# A nanobody against a Pseudomonadota N-acetyltransferase

This site on an N-acetyltransferase from Pseudomonadota mixes charged and amide side chains with hydrophobic ones, spread over helices, strands and loops. A binder has to cover the oily parts without leaving polar groups buried and unpaired. All structures and outcomes here are computed, with nothing measured at the bench.

Target sequence: MQTEICRLTADEHDAAYRQAAYELLQQNGWAHRISSLEQFTALVNASACNFIALKDGQVIGYIRGITDGLSNGYISMLVVDPAYRKQGVGRDLVQAVINSAPGATWVLRAGHEGSANFFEKLGFEISTMAMERNRNS

Starting nanobody: EVQLVESGGGVVQPGGSLRLSCAASGSIFSNNNMAWYRQAPGKQRELVALIFDSGTRLSADSVKGRFTISRVNAKDTVYLQMNSLRPEDTALYYCYMMQEEDFKWHGYWGQGTLVTVSS

Folding the sequences together gives this model.
């Protein structure tokens, strides 16, 4: 069965999908950022671009995009089920976010070796202009 | 270096159907995505539906179940089948292609085709 990408909302209709996306994030390196399903639901509601990848009704990927839809965006919380990696799922999720605001500048943090190569293939470059202010000052 | 030509727009009554087509020509590479966007008067342009080279699809919630995006790669053509049309679907519909060459992604817009849904 072919992979499908769908928007994920904070509506009750999507509650099962939100639970599955939350669990995927918890199991794959994001537990320190998200303390509860309630917090995740609030993040989904506050973000303009949430997408899930579905295969046979199973959530196998998630991405979060924060954007005004016009000028700027930030990509966070990209996750793909390890069993489905290297099948283009992560690439398609990023493209879904970019195409939601095709005129916007998109920014992200590339954490580990190999993730920078992944995003470079999608047209991202190391920025000479970006500045960060850390949380927990 | 890529041209997109839309067709199939027109005037239709509520509940009717239309099929939009967009033919791409020029330097077309295999790693590309094709999409339909729309812009209603006084509103911002929004993504309607997207189809990847892999055949993976995405549709906006407002058209899910009513619109179907498809493509024929051999003809470099994308389609939008629009069923159960509503007055709020009235808009200028744009074809869009984003393709990759040597890790650089380039986007191309069509000129748009007008869809009017009114009695």
């Amino acid at each position: 069965m072919q992979t499908e990408i769908c928007r994920l909302t904070a509506d009750e209709h999507d509650a099962a999908y939100r639970q599955a996306a939350y669990e995927l994030l918890q199991q794959n390196g994001w537990a320190h950022r998200i303390s509860s399903l309630e917090q995740f639901t609030a993040l989904v509601n506050a973000s303009a671009c949430n997408f899930i990848a579905l295969k046979d009704g199973q959530v196998i990927g998630y991405i979060r995009g924060i954007t005004d839809g016009l000028s700027n965006g930030y990509i966070s919380m990209l996750v793909v089920d390890p069993a489905y990696r290297k099948q283009g799922v992560g690439r398609d999720l990023v493209q879904a976010v970019i195409n939601s605001a095709p005129g916007a500048t998109w920014v992200l943090r590339a954490g580990h070796e190999g993730s920078a190569n992944f995003f470079e293939k999608l047209g991202f470059e190391i920025s000479t202009m970006a500045m960060e202010r850390n949380r927990n000052s | 270096e890529v041209q997109l030509v839309e067709s199939g727009g027109g005037v239709v009554q509520p509940g009717g159907s239309l099929r939009l087509s967009c033919a791409a020509s020029g330097s077309i590479f295999s790693n590309n995505n094709m999409a339909w966007y729309r812009q209603a008067p006084g509103k911002q342009r929004e993504l309607v539906a997207l189809i990847f080279d892999s055949g993976t699809r995405l549709s906006a919630d407002s058209v899910k179940g009513r619109f179907t995006i498809s493509r024929v790669n051999a003809k470099d053509t994308v389609y939008l089948q629009m069923n159960s049309l509503r007055p709020e679907d009235t808009a200028l519909y744009y074809c869009y292609m984003m393709q990759e060459e040597d890790f650089k992604w380039h986007g191309y817009w069509g000129q748009g085709t007008l869809v009017t849904v009114s009695s």

Numbering is sequential along each chain and follows no antibody scheme. Every change is in the nanobody. Each design is compared with the parent sequence, meaning the best one so far.

## Design 1: R57K, F103G

R57K in CDR2 with F103G in CDR3 is predicted to weaken binding. The backbone hydrogen bond from position 57 to target Ile5 disappears, and glycine gives up the packing of Phe103 on target Lys121. The binder's Met98 and Trp105 gain contact with target Gln95 and Arg91, respectively, but its Leu50 leaves Asn99 and its Phe52 leaves Gln95, suggesting a shifted fit. The parent stays.

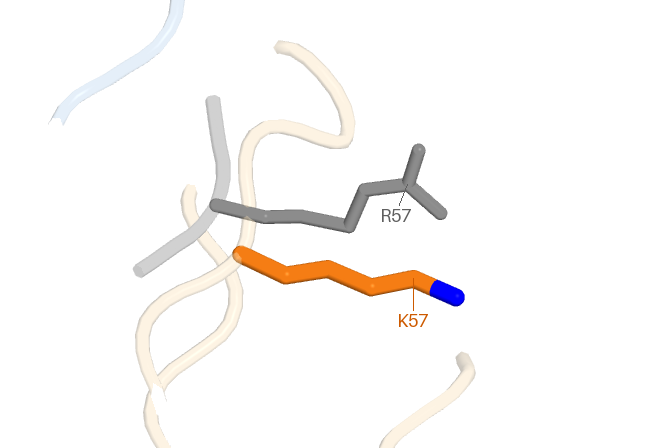
R57K, with no target residue near enough to draw; close-ups show old side chains in gray, new ones in orange and target residues in blue. Dashes in these pictures mark polar contacts in a single prediction; the text goes by what most predictions agree on, which may be fewer bonds.

## Design 2: N31S, L50V, S54A

With N31S, L50V and S54A, predicted affinity falls sharply, and the nanobody can no longer be placed reliably. In the parent, Asn31 of CDR1 grazes target Arg91, while in CDR2 Leu50 rests on target Asn99 and the Ser54 backbone hydrogen-bonds to target Gln2. Valine may be too short to fill leucine's place, though any of the changes could be responsible.

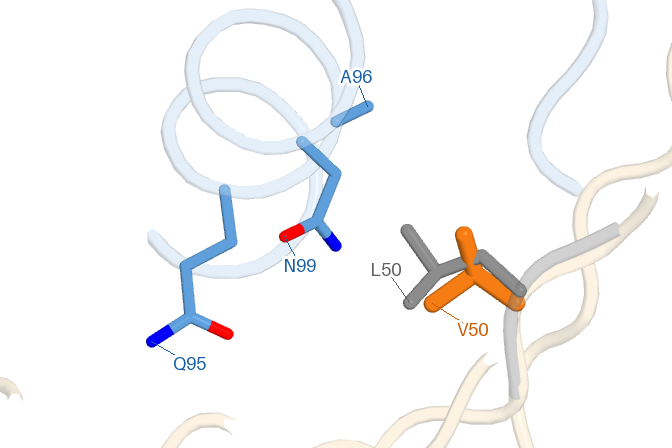
L50V beside target Gln95, Ala96 and Asn99.

## Design 3: G55I, E100D

Pairing G55I with E100D is predicted to weaken binding greatly. No dependable complex emerges. Gly55 in CDR2 had hydrogen-bonded to target Gln2 through its backbone, whereas Glu100 in CDR3 only brushed target Lys121. Glycine allows turns that a branched residue resists, so isoleucine may distort the loop.

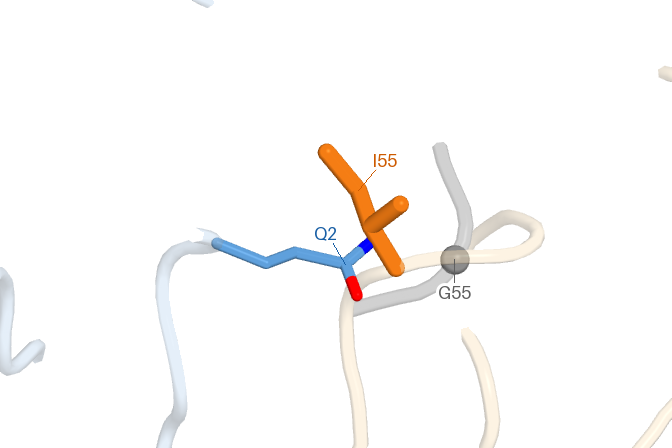
G55I near target Gln2.

## Design 4: L58P, Y96R

L58P and Y96R bring a large drop in predicted affinity, with the binding mode left uncertain. Leu58 in CDR2 had covered a hydrophobic patch of target Ile5, Phe51 and Ala96. Proline would cover less and could bend the adjoining backbone. Arginine adds charge in CDR3, where Tyr96 lay just within reach of target Asn99 and Pro102.

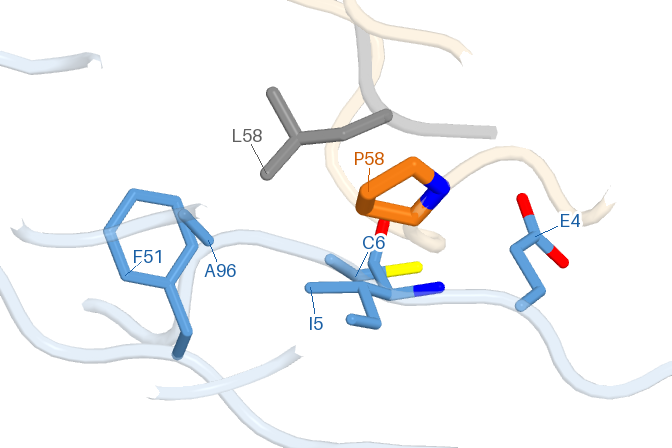
L58P with target Ile5, Phe51 and Ala96.

## Design 5: G55T, R57L, E100P

Predicted binding is much weaker with G55T, R57L and E100P. The backbone bonds from binder positions 55 and 57 to target Gln2 and Ile5 cannot be followed, because the placement is unreliable. Leucine could in principle keep such a bond. Threonine in the CDR2 turn, or proline stiffening CDR3 near target Lys121, may matter more.

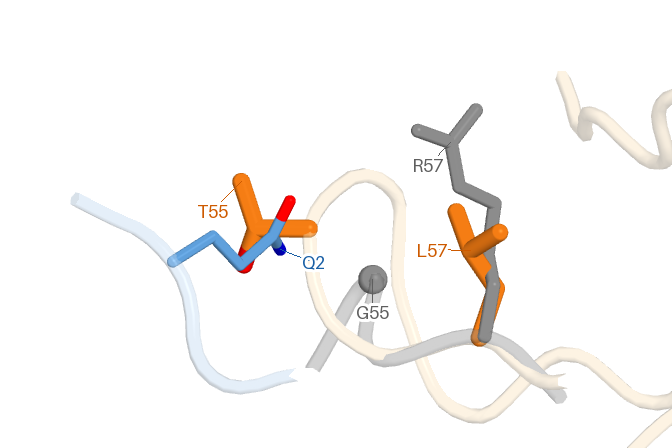
R57L and G55T near target Gln2.

## Design 6: N33L, L50H, G55N

N33L, L50H and G55N are predicted to weaken binding severely, leaving no credible arrangement. Asn33 in CDR1 had lightly touched target Gln95 and Asn99, amides with which a leucine side chain cannot hydrogen-bond. Histidine puts a polar ring where Leu50 met target Asn99, and the glycine facing target Gln2 is replaced. The effects cannot be separated.

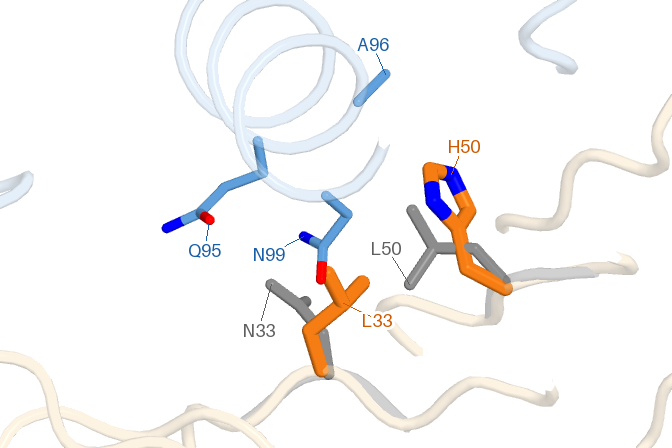
L50H and N33L beside target Gln95, Ala96 and Asn99.

## Design 7: L58W, K104H

Predicted affinity falls steeply on combining L58W with K104H. The nanobody finds no well-defined position. Tryptophan may not fit the patch around target Ile5 and Phe51 as leucine does. Histidine, mostly neutral, is also a poor substitute in the salt bridge between Lys104 of CDR3 and target Glu125.

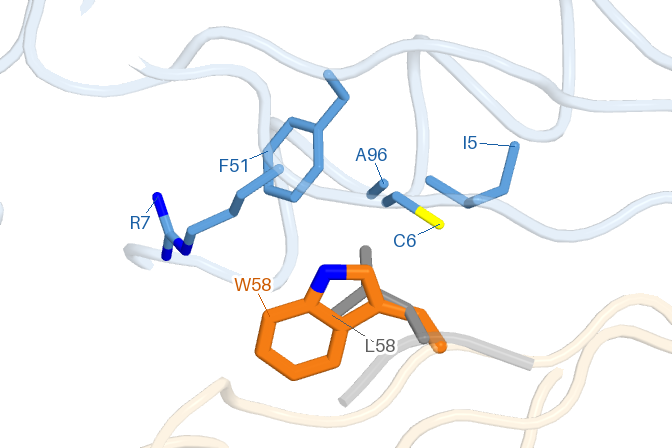
L58W with target Ile5, Phe51 and Ala96.

## Design 8: N33D, Y96H

N33D with Y96H is predicted to strengthen binding greatly. Where Asn33 made only glancing contact, Asp33 forms a salt bridge with target Arg91 and a hydrogen bond to target Gln95. The binder's nearby Asn31 now hydrogen-bonds to Arg91 too. His96 stays peripheral, just touching target Asn99 and no longer Pro102.

Aspartate offers a negative charge in nearly the same shape as asparagine, which probably explains the gain, although neither change is tested alone. This design becomes the parent sequence.

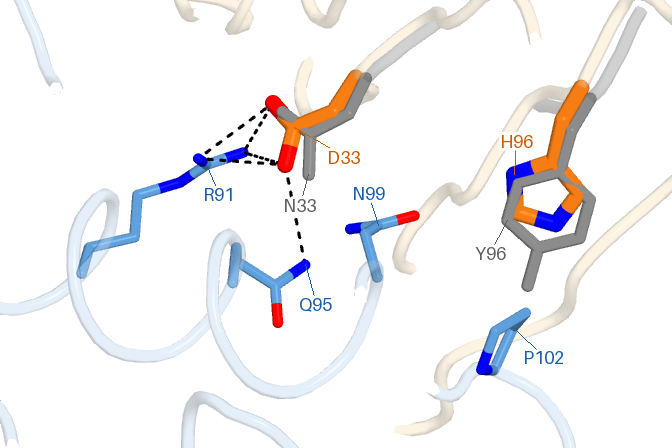
N33D and Y96H with target Arg91, Gln95, Asn99 and Pro102.

## Design 9: L58M, W105I

L58M and W105I lower predicted affinity by a wide margin, and the complex becomes doubtful. Trp105 in CDR3 had lain against target Gln95 and Leu122 and hydrogen-bonded to the Lys121 backbone. Isoleucine has neither the broad ring nor its NH donor. Methionine remains hydrophobic, but may sit less snugly than Leu58 on target Ile5 and Phe51.

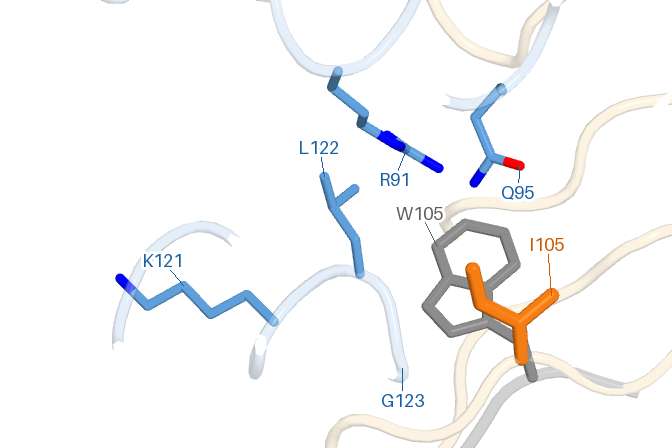
W105I among target Gln95, Lys121 and Leu122.

## Design 10: F52K, L58V

Together, F52K and L58V are predicted to weaken binding markedly. No placement is convincing. Phe52 in CDR2 had bridged the target's strand at Ile5 and its helix at Asp92, Gln95 and Ala96. Lysine might pair with Asp92 but lacks that flat packing surface, and valine shortens the reach of position 58 toward target Ile5 and Phe51.

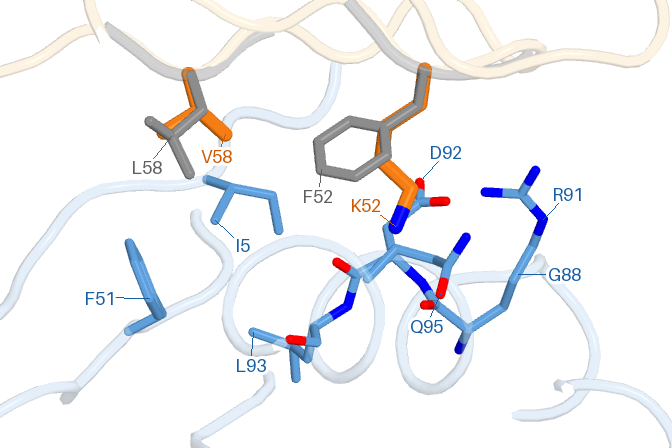
F52K and L58V with target Ile5, Phe51, Asp92 and Gln95.

## Design 11: G55D, E100D, F103I

For G55D, E100D and F103I, predicted affinity is far below the parent's, without a trustworthy complex. The CDR3 changes shorten an acid at the fringe of target Lys121 and remove the ring that leaned on it. G55D may again strain the turn beside target Gln2, this time with a charged residue.

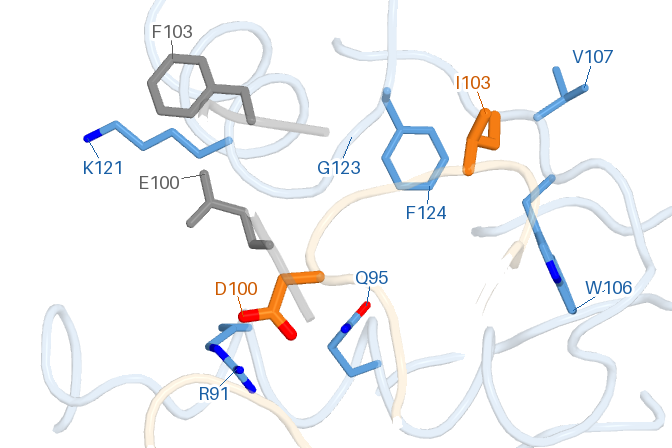
F103I and E100D near target Arg91, Gln95 and Lys121.

## Design 12: F52Y, W105N

A large loss of predicted affinity follows F52Y and W105N, and the orientation is unresolved. Tyrosine adds a hydroxyl that may not fit where Phe52 met target Ile5 and the helix. Asparagine can donate a hydrogen bond, but is probably too small to replace Trp105 against target Gln95 and Leu122.

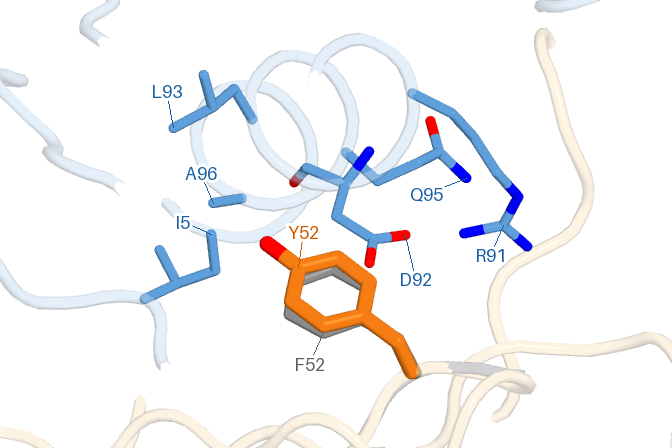
F52Y with target Ile5, Asp92, Gln95 and Ala96.

## Design 13: D53A, R57K, F103G

With D53A, R57K and F103G, predicted affinity rises. Ala53 in CDR2 only skims target Arg91, as the aspartate did. Lys57 keeps the backbone bond to target Ile5, and Gly103 trades packing on target Lys121 for a faint contact with Glu120. These contacts do not explain the gain.

R57K and F103G lowered predicted affinity in design 1, so their effect appears to depend on context, whether D53A or the inherited Asp33 and His96. All three changes enter the parent sequence.

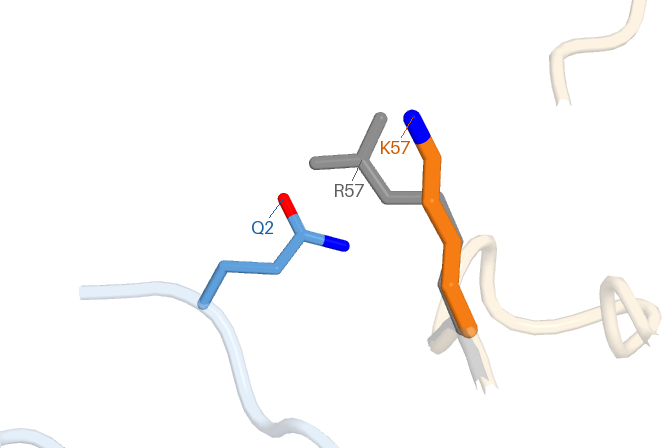
R57K near target Gln2.

## Design 14: F52I, T56G, G103R

F52I, T56G and G103R are predicted to weaken binding substantially, and the nanobody's position is uncertain. Isoleucine is hydrophobic but may not span strand and helix as Phe52 does. Glycine removes the CDR2 side chain that lay along target Thr3, Glu4 and Ile5. Arginine could meet target Glu120, but might also be repelled by Lys121.

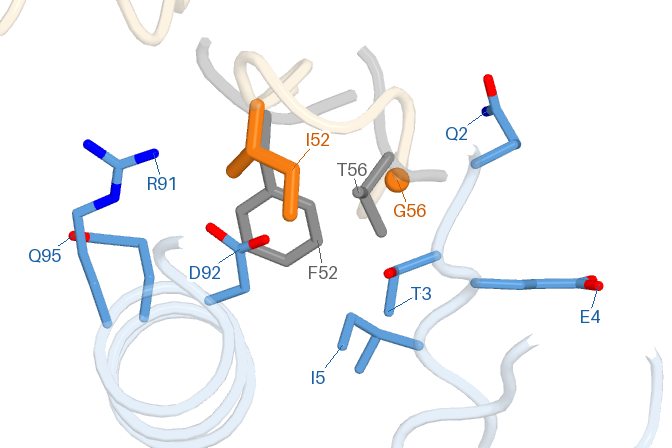
F52I and T56G with target Thr3, Glu4, Ile5, Asp92 and Gln95.

## Design 15: L50P, F52W, S54Y

Predicted affinity drops heavily with L50P, F52W and S54Y, which yield no reliable complex. In this parent Ser54 hydrogen-bonds to target Asp92, a bond the much longer tyrosine is unlikely to reproduce. Tryptophan may crowd the space by target Ile5 and Ala96, and proline could disturb the strand that holds position 50 against target Asn99.

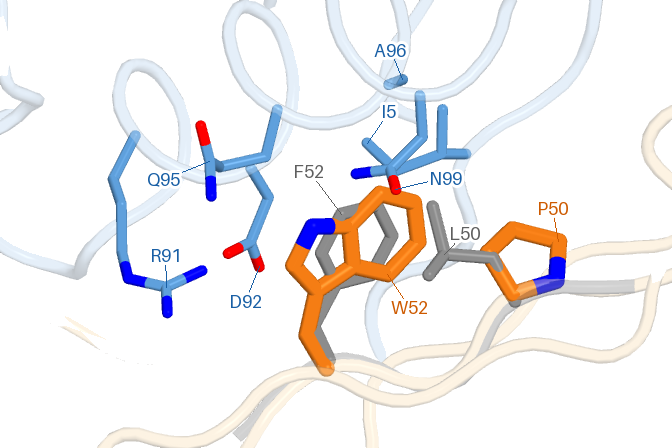
F52W and L50P with target Ile5, Asp92, Gln95 and Asn99.

## Design 16: D33Y, L50Q

D33Y plus L50Q is predicted to weaken binding considerably, leaving the docking in doubt. Tyrosine cannot form Asp33's salt bridge to target Arg91, and its bulk may disrupt the bond to target Gln95. Glutamine could hydrogen-bond to target Asn99, but replaces leucine's nonpolar packing there.

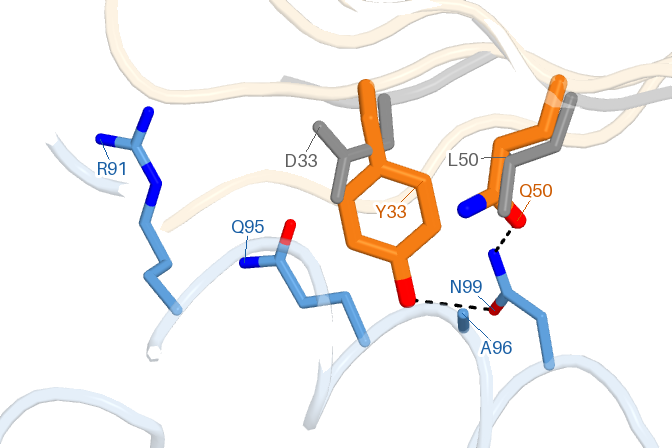
L50Q and D33Y with target Arg91, Gln95 and Asn99.

## Design 17: F52Y, G55A

With F52Y and G55A, predicted affinity falls a long way, and no dependable arrangement remains. The additions are just a hydroxyl on the ring facing target Ile5 and the helix, and a methyl in the turn by target Gln2. At least one of these CDR2 positions seems to have very little tolerance.

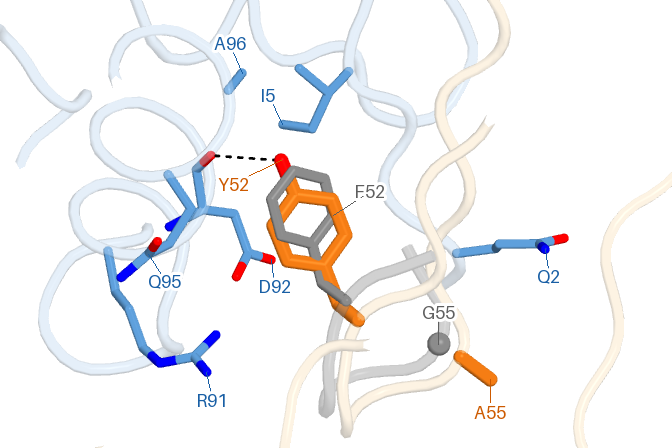
F52Y and G55A with target Gln2, Ile5, Asp92 and Gln95.

## The resulting nanobody

Design 13 is best overall, carrying N33D, D53A, R57K, Y96H and F103G. Its interface is modelled with confidence, and its predicted binding is far stronger than the starting nanobody's.

Final sequence: EVQLVESGGGVVQPGGSLRLSCAASGSIFSNNDMAWYRQAPGKQRELVALIFASGTKLSADSVKGRFTISRVNAKDTVYLQMNSLRPEDTALYYCHMMQEEDGKWHGYWGQGTLVTVSS

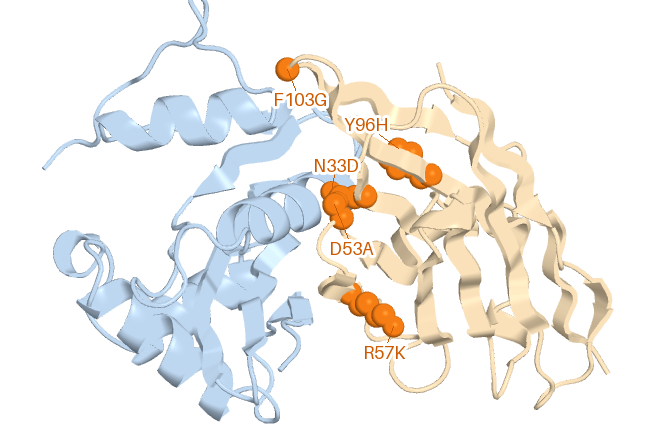
The whole final complex, with the target pale blue, the binder pale orange and side chains that differ from the start as orange spheres.

## What this target wants from a binder

The predictions favor a short acid at binder position 33, paired with target Arg91 and Gln95 and supported by Asn31. In CDR2 they favor Phe52 between strand and helix, Leu50 on target Asn99, and Leu58 on target Ile5 and Phe51. Ser54 hydrogen-bonds to target Asp92, while Gly55, Thr56 and the backbone of position 57 follow the target from Gln2 to Ile5.

In CDR3, Trp105 supplies a broad ring for target Gln95 and Leu122 and a hydrogen bond to the Lys121 backbone. The framework contributes as well: Tyr37 hydrogen-bonds to target Asn99, Tyr37 and Trp109 rest on Pro102, and Gln44 meets Leu70. The acid at binder position 53 and the ring at 103 appear dispensable in the final background.

The predictions argue against bulky uncharged residues at binder position 33, any side chain at 55, and replacing Leu50, Phe52, Leu58 or Trp105, even with close relatives. Every design that does so has much lower predicted affinity, but each includes other changes, so these are patterns across designs and no single position is proven essential.